The target is the PpiC domain of the chaperone SurA from Methylococcus capsulatus: DREYRLGHILIATPREASPDEVKKARERADRVVKELKAGLDFKDASIRYSDDPQALEGGDLGWRKLSEIPSHIAEVVGGMKDGEVSDPIRSPGGYHIVKMLA

The starting design is an 87-residue minibinder: MSIIEQVVEQVERFLRLHRLNGEQAAYAVRLIAKAFFGSDADVKIKLEEDGSKAKLEVEIRKDGEKHVLKVKTDEKNPETAKVELLQ

A model of the two together, with the target as the first chain:
């Protein structure tokens, strides 16, 4: 089985987020993706913007098999090239941004 | 939005989302400040703890400019965290 090394950023939505809160989270996630595609280092982006508890360590999930990755992210990962940054991925917890590190 | 305003925003957001004691909060503030201002920014933090609550006086120096933040956190009530830009 192939392993993937992913960077991960979470832009969280509150529990039972209103449509407006979801929209604002998406807008924030879109801005982070824009900065990443413009060259912002992923570790720095994680520290600056991620709501994940591991944000301060740069968002690197280490090596994962596809089965070890949540399904909503795994669906996107299989089609990503090295260095590619995903569009925001919706889940109940918010919007996820991933980068294919290797 | 200025760099310091972005730091204030992210520090407050991060502290409100996670249960952090005073030392962990200070670590977060230092890393966030350096992520925005650069690794060469000089960040000094004075930490005072009282039970689950902590107060941080944060001084950030970069390129001859000085910024001062006051940070209040409560590990038991993280949503009450507050960051005030003094200078």
């Amino acid at each position: 089985d192939r392993e993937y090394r992913l960077g991960h950023i979470l832009i969280a939505t509150p529990r039972e987020a209103s449509p407006d809160e979801v929209k604002k989270a998406r807008e924030r996630a879109d801005r982070v993706v824009k900065e990443l595609k413009a060259g912002l280092d992923f570790k720095d982006a994680s520290i600056r913007y991620s709501d994940d508890p591991q944000a301060l360590e740069g968002g690197d999930l280490g090596w994962r098999k596809l089965s070890e990755i949540p399904s909503h992210i795994a669906e996107v990962v299989g089609g990503m090239k090295d260095g590619e940054v995903s569009d925001p991925i919706r889940s109940p917890g918010g919007y996820h941004i991933v980068k294919m590190l290797a | 939005m200025s760099i310091i305003e972005q730091v204030v925003e992210q520090v407050e957001r991060f502290l409100r989302l996670h249960r952090l004691n005073g030392e962990q909060a200070a670590y977060a503030v230092r890393l966030i400040a350096k992520a925005f201002f650069g690794s060469d920014a000089d960040v000094k933090i004075k930490l005072e703890e009282d039970g689950s609550k902590a107060k941080l006086e944060v001084e950030i120096r970069k390129d001859g400019e000085k910024h001062v933040l006051k940070v209040k956190t409560d590990e038991k009530n993280p949503e009450t965290a507050k960051v005030e830009l003094l200078q």

The site centres on the target's stretch from Ser46 to Glu57, where two helical segments flank a loop carrying Asp51, with target Ala12 and Arg28 nearby. The binder meets it with its first two helices and the loop between them. Every effect on binding below is a computational judgement of a predicted structure, and neither structures nor outcomes are measured.

Each variant is made from the working design, the best so far, and compared with it. Residues belong to the binder unless marked as the target's.

Problem: Ala35 in helix 2 rests against target Ile47, and its backbone hydrogen-bonds to target Arg48. Is A35M at least as good as the working design?

Solution: No, it is predicted to fall far short. No reliable bound arrangement emerges, probably because methionine needs more room than this close approach allows.

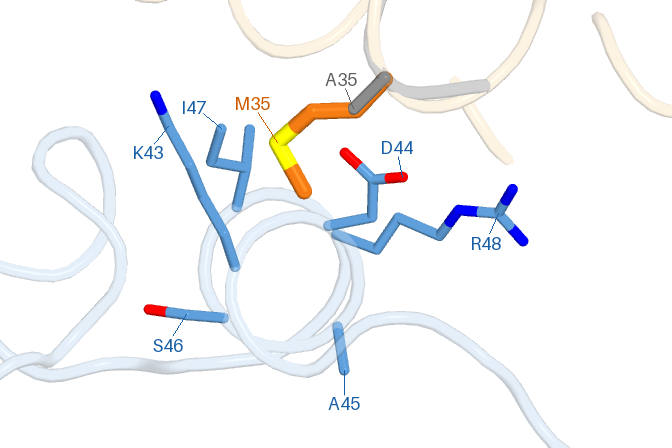
A35M overlaid on the earlier pose beside target Lys43 to Arg48, with the old side chain gray, the new one orange and target residues blue. Each close-up shows one of several predicted models, with close polar atoms joined by dashes; some don't hold up in repeat predictions, and the text doesn't count them.

Problem: His18, in the loop, hydrogen-bonds to the backbone of target Asp51 and leans on target Pro53. Should H18N bind worse than the working design?

Solution: Yes, it is expected to bind worse. Asn18 keeps the proline contact but loses the hydrogen bond, perhaps for lack of reach.

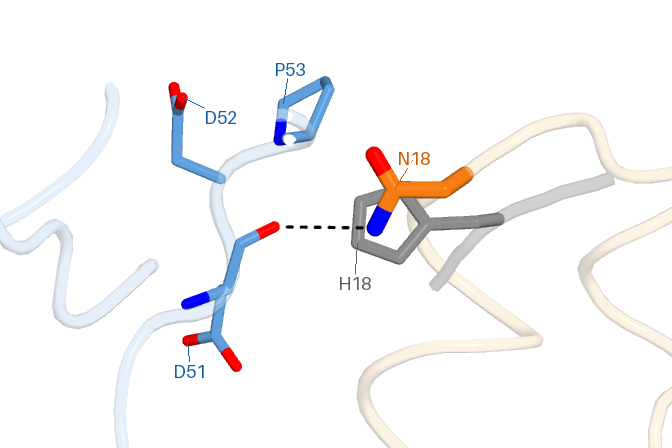
H18N beside target Asp51, Asp52 and Pro53.

Problem: Phe14 in helix 1 lies against target Leu56. Would F14I disrupt binding?

Solution: Yes, predicted binding suffers badly. Ile14 only grazes target Ser50, Ala55 and Leu56, and Ile32 replaces Tyr27 against that leucine. The smaller, branched side chain seems unable to fill the ring's space.

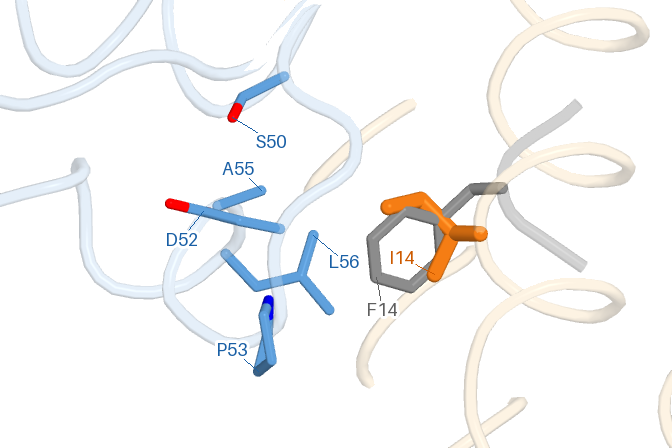
F14I beside target Ser50, Ala55 and Leu56.

Problem: In helix 2, Leu31 sits against target Leu56, while Ile32 brushes target Ile47 and Leu56. What is the call on L31I with I32E: keep, cut or indifferent?

Solution: Cut; modelled binding is far worse, with no dependable placement on the target. A charge beside this hydrophobic patch may be costly, though either swap could be responsible.

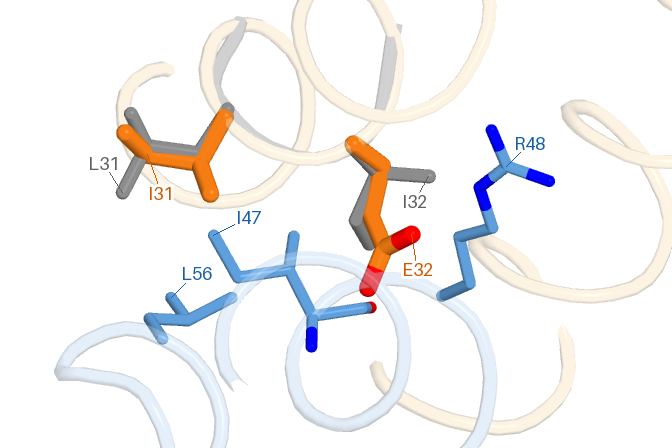
L31I and I32E overlaid on the earlier pose beside target Ile47, Arg48 and Leu56.

Problem: Gln10 in helix 1 lies along target Arg48 and Tyr49, hydrogen-bonding to target Arg28 and the backbone of target Arg48. Would I regret ordering Q10Y?

Solution: Probably; predicted binding gets much worse, and the complex is uncertain. A rigid ring may not fit where a flexible polar chain does.

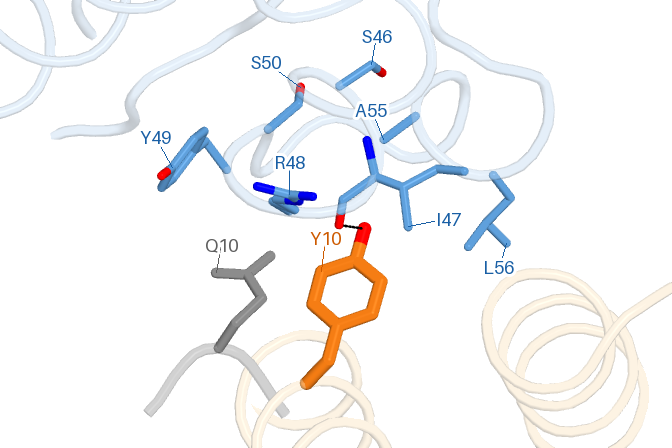
Q10Y beside target Ser46 to Ser50, Ala55 and Leu56.

Problem: Glu23 in helix 2 has no lasting contact with the target. Does E23R improve recognition?

Solution: Yes, computed recognition improves, and E23R joins the working design. Arg23 makes no lasting contact either, while Gln10 trades its hydrogen bond with target Arg28 for one to the backbone of target Ile47. The contacts do not clearly explain the gain.

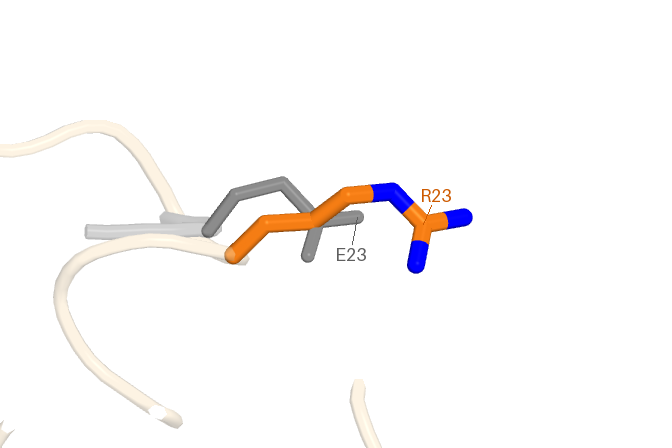
E23R, with no target residue near enough to draw.

Problem: Gln6 in helix 1 skims target Tyr49, and Leu31 meets target Leu56. Does Q6V with L31N clear the bar set by the working design?

Solution: No, it falls short in the prediction. Val6 has no steady partner, and Asn31 only brushes target Ile47 and Leu56. Gln10 switches back from target Ile47 to target Arg28 and stops packing against target Arg48. Lost packing is a plausible cause, but neither swap is tested alone.

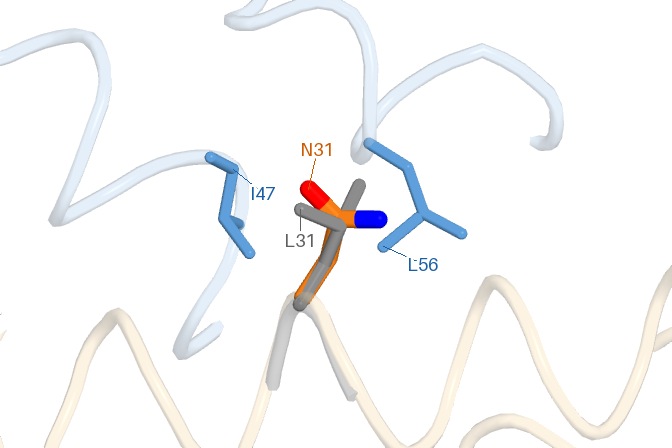
L31N beside target Ile47 and Leu56.

Problem: Gln10 hydrogen-bonds to the backbone of target Ile47 and Arg48, while Val68 in strand 3 has no regular target contact. Should Q10R with V68I bind worse?

Solution: No, it is expected to bind better, and both swaps carry forward. Arg10 hydrogen-bonds to the target backbone at Ser46, Ile47, Arg48 and Ser50, keeps glutamine's packing and forms a salt bridge with target Asp51. Arginine suits the carbonyl oxygens exposed at a helix's end, so it is the likelier contributor, although the pair is not separated.

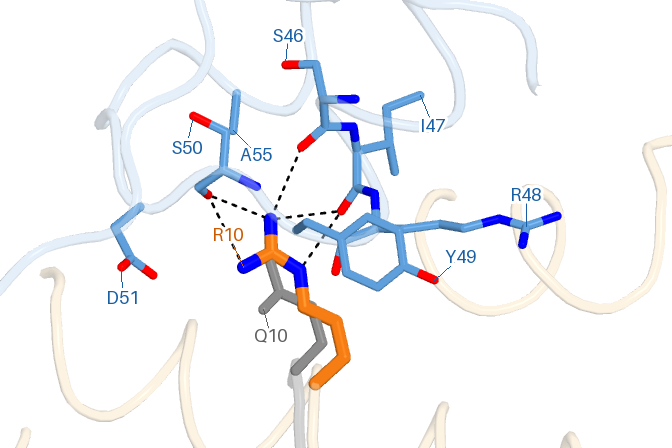
Q10R beside target Ser46 to Asp51 and Ala55.

Problem: Arg13 in helix 1 pairs with target Asp51 but lies near the like-charged target Arg28, and Phe14 contacts target Leu56. Would R13E with F14M disrupt binding?

Solution: Yes, severely, by the prediction. Met14 still reaches the leucine, but Glu13 puts negative charge beside target Asp51, which also loses its Arg10 salt bridge, Leu17 packing and His18 hydrogen bond. Repulsion may unsettle that whole cluster, and losing the ring could add to the cost.

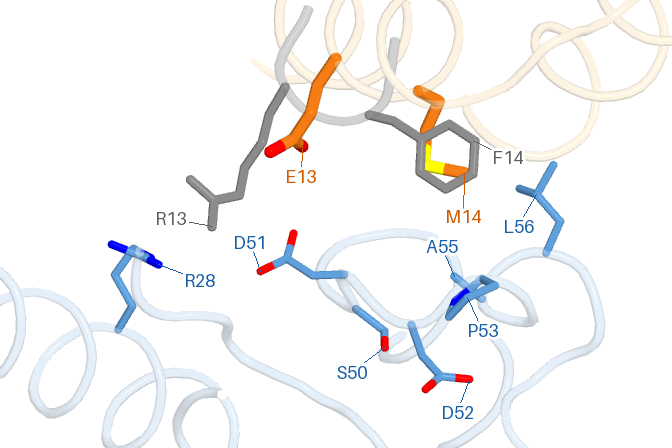
R13E and F14M beside target Arg28, Asp51 and Leu56.

Problem: Phe36 in helix 2 rests on target Arg48. Is F36Q one to keep, cut or shrug at?

Solution: Cut; computed binding worsens sharply. Gln36 still touches the arginine, while Tyr27 leaves target Leu56. A flat aromatic face probably supports the arginine better than an amide can.

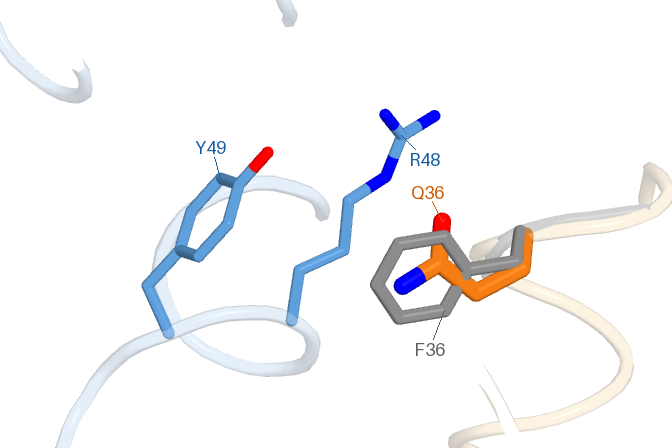
F36Q beside target Arg48 and Tyr49.

Problem: Arg10 engages the target backbone and target Asp51, and Leu31 touches target Leu56. Is R10K with L31R an order I would regret?

Solution: Not really; predicted binding is about the same, so the working design stays. Lys10 retains only packing against target Arg48 and a bond to the backbone of target Ser50. Arg31, though near the positive target Lys43, lies against target Ile47 and hydrogen-bonds to the backbone of target Leu56. Tyr27 also bonds to target Glu57 and Ile32 meets target Leu56, so gains may offset losses.

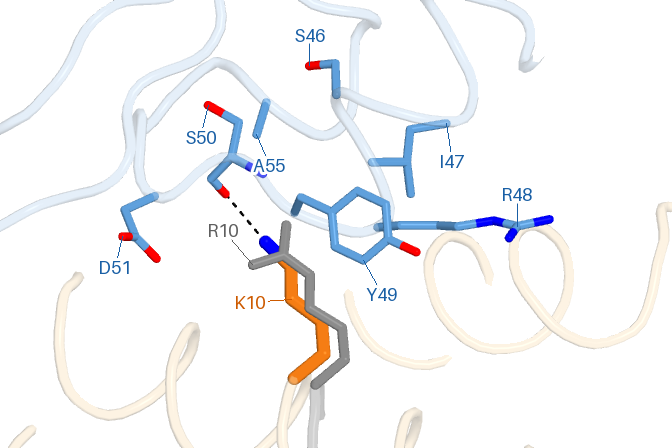
R10K beside target Ser46 to Asp51 and Ala55.

Problem: Phe14 still sits against target Leu56. With Arg10 now in place, does F14I improve recognition?

Solution: No, modelled recognition is again far worse. Ile14 makes only glancing contact with target Ser50 and Leu56, His18 loses its hydrogen bond, and Ile32 again replaces Tyr27 against the leucine. The ring appears to help seat its neighbours.

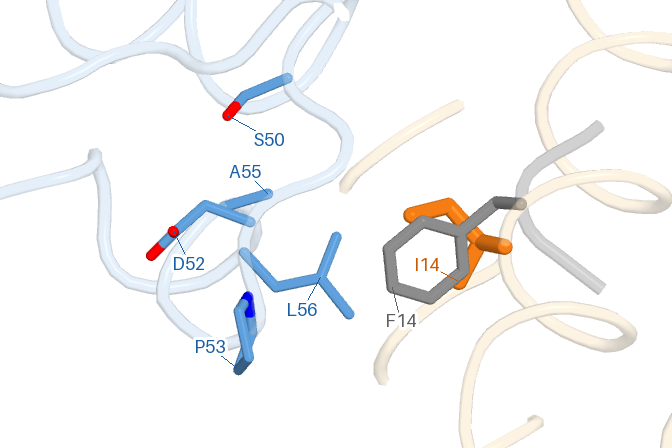
F14I beside target Ser50, Pro53 and Leu56.

Problem: Arg10 holds its polar network around target Ser46 to Asp51, and Leu31 adjoins target Leu56. Does R10L with L31F at least match the working design?

Solution: No, it is predicted to fall far below, without a trustworthy bound position. Leucine's side chain cannot make arginine's hydrogen bonds, a likely cause, though the bulkier Phe31 may contribute.

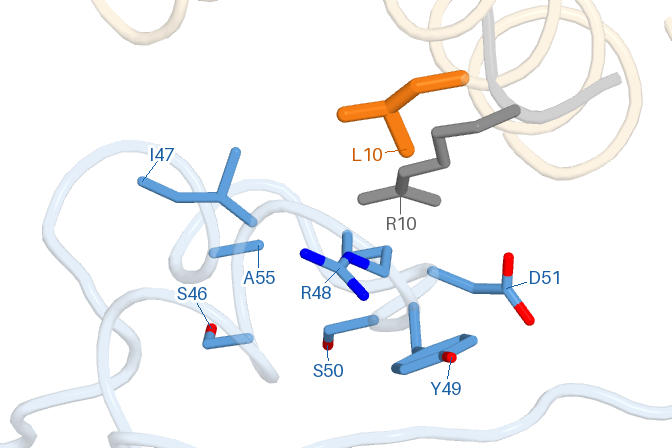
R10L beside target Ser46 to Asp51 and Ala55.

Problem: Ile3 in helix 1 has no steady target partner, and Tyr27 in helix 2 leans on target Leu56. Should I3T with Y27R bind worse?

Solution: No, it is predicted to bind better, and both swaps enter the working design. Arg27 trades the leucine contact for a salt bridge with target Glu57, while Thr3 remains unengaged. The charge pair plausibly explains the gain, though I3T cannot be ruled out.

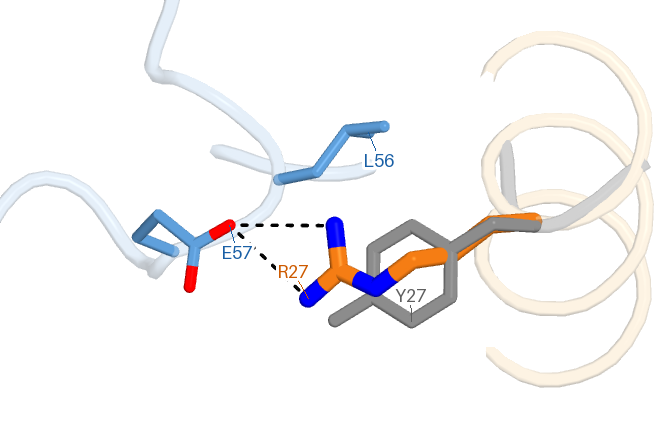
Y27R beside target Leu56 and Glu57.

Problem: In helix 1, Gln6 grazes target Tyr49 and Leu17 rests against target Asp51. Would Q6M with L17F disrupt binding?

Solution: Yes, computed binding weakens. Met6 finds no lasting contact. Phe17 reaches target Ala12 as well as target Asp51, but Arg13 loses a hydrogen bond it has acquired to that alanine's backbone. The larger ring may be displacing it.

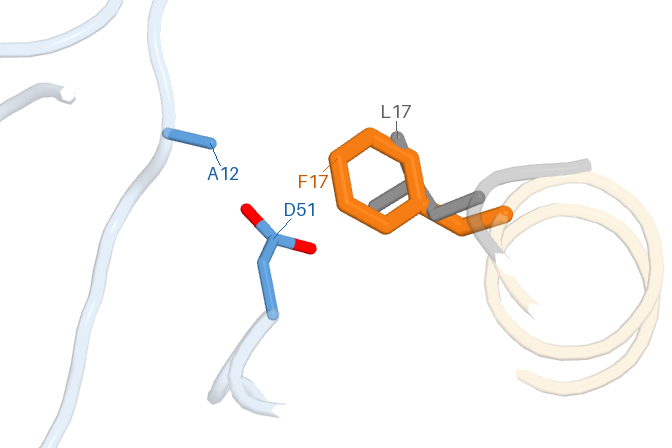
L17F beside target Ala12 and Asp51.

Problem: Leu31 contacts target Leu56, and Ala35 nestles against target Ile47 and Arg48. For L31A with A35S, is it keep, cut or indifferent?

Solution: Indifferent; predicted binding is about level, and the working design stands. Ser35 keeps alanine's contacts and adds hydrogen bonds to target Asp44 and Arg48. Ala31 merely brushes target Ile47, and the links from Arg13 to target Ala12 and Arg27 to target Glu57 disappear. These changes may cancel out.

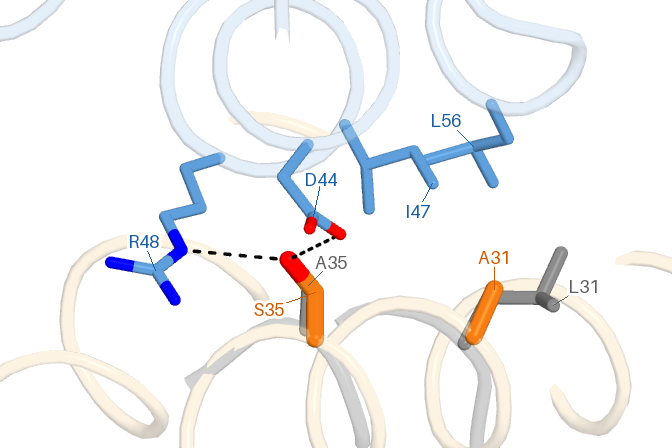
L31A and A35S beside target Asp44, Ile47, Arg48 and Leu56.

Problem: Ile32 now presses against target Leu56, and Phe36 against target Arg48. Does I32A with F36E improve recognition?

Solution: No, predicted recognition is much worse, and no convincing complex forms. Although glutamate could in principle pair with arginine, that apparently cannot make up for removing two large hydrophobic side chains.

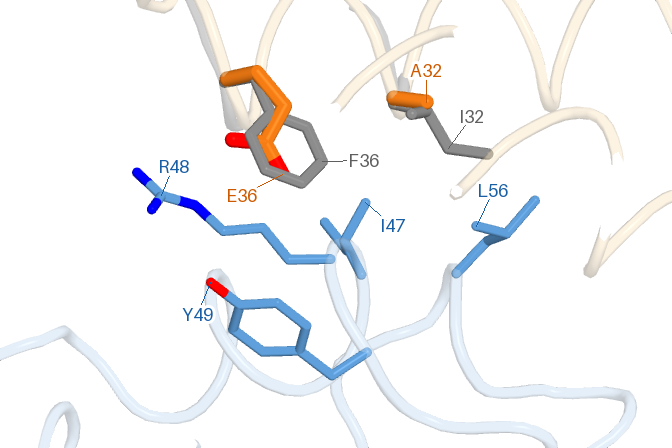
I32A and F36E overlaid on the earlier pose beside target Ile47, Arg48, Tyr49 and Leu56.

The best design overall carries I3T, Q10R, E23R, Y27R and V68I. It is predicted to bind far better than the start, with a confidently modelled interface: MSTIEQVVERVERFLRLHRLNGRQAARAVRLIAKAFFGSDADVKIKLEEDGSKAKLEVEIRKDGEKHILKVKTDEKNPETAKVELLQ

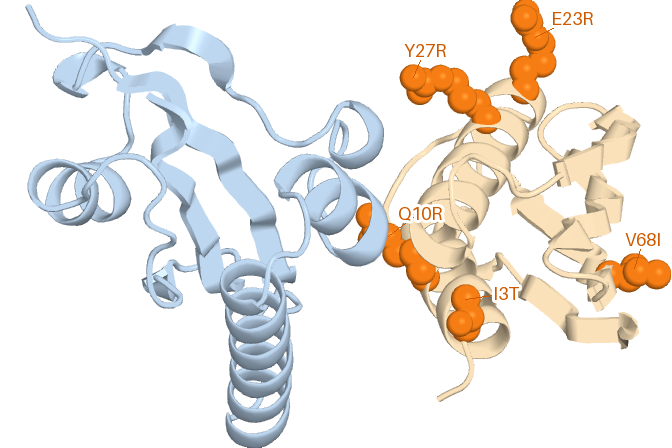
The final complex, with the target pale blue, the binder pale orange and side chains that differ from the start as orange spheres.

The predictions favor positive charge facing the target's acids: Arg10 and Arg13 at target Asp51, and Arg27 at target Glu57. Position 10 suits a long, flexible hydrogen-bond donor that reaches the target backbone, with lysine holding level when paired with L31R. His18 adds another backbone bond, and Arg23 is favored without any steady contact.

Around these, the predictions favor aromatic rings at Phe14 and Phe36, against target Leu56 and Arg48 respectively, a small residue at 35, and probably leucine at 17 and a sizeable hydrophobic side chain at 32. Position 31 looks more adaptable when other contacts compensate. The swaps to avoid are tyrosine at 10, isoleucine at 14, asparagine at 18, methionine at 35 and glutamine at 36. Less certainly, since they appear only in pairs, the predictions also argue against leucine at 10 and acids at 13, 32 or 36.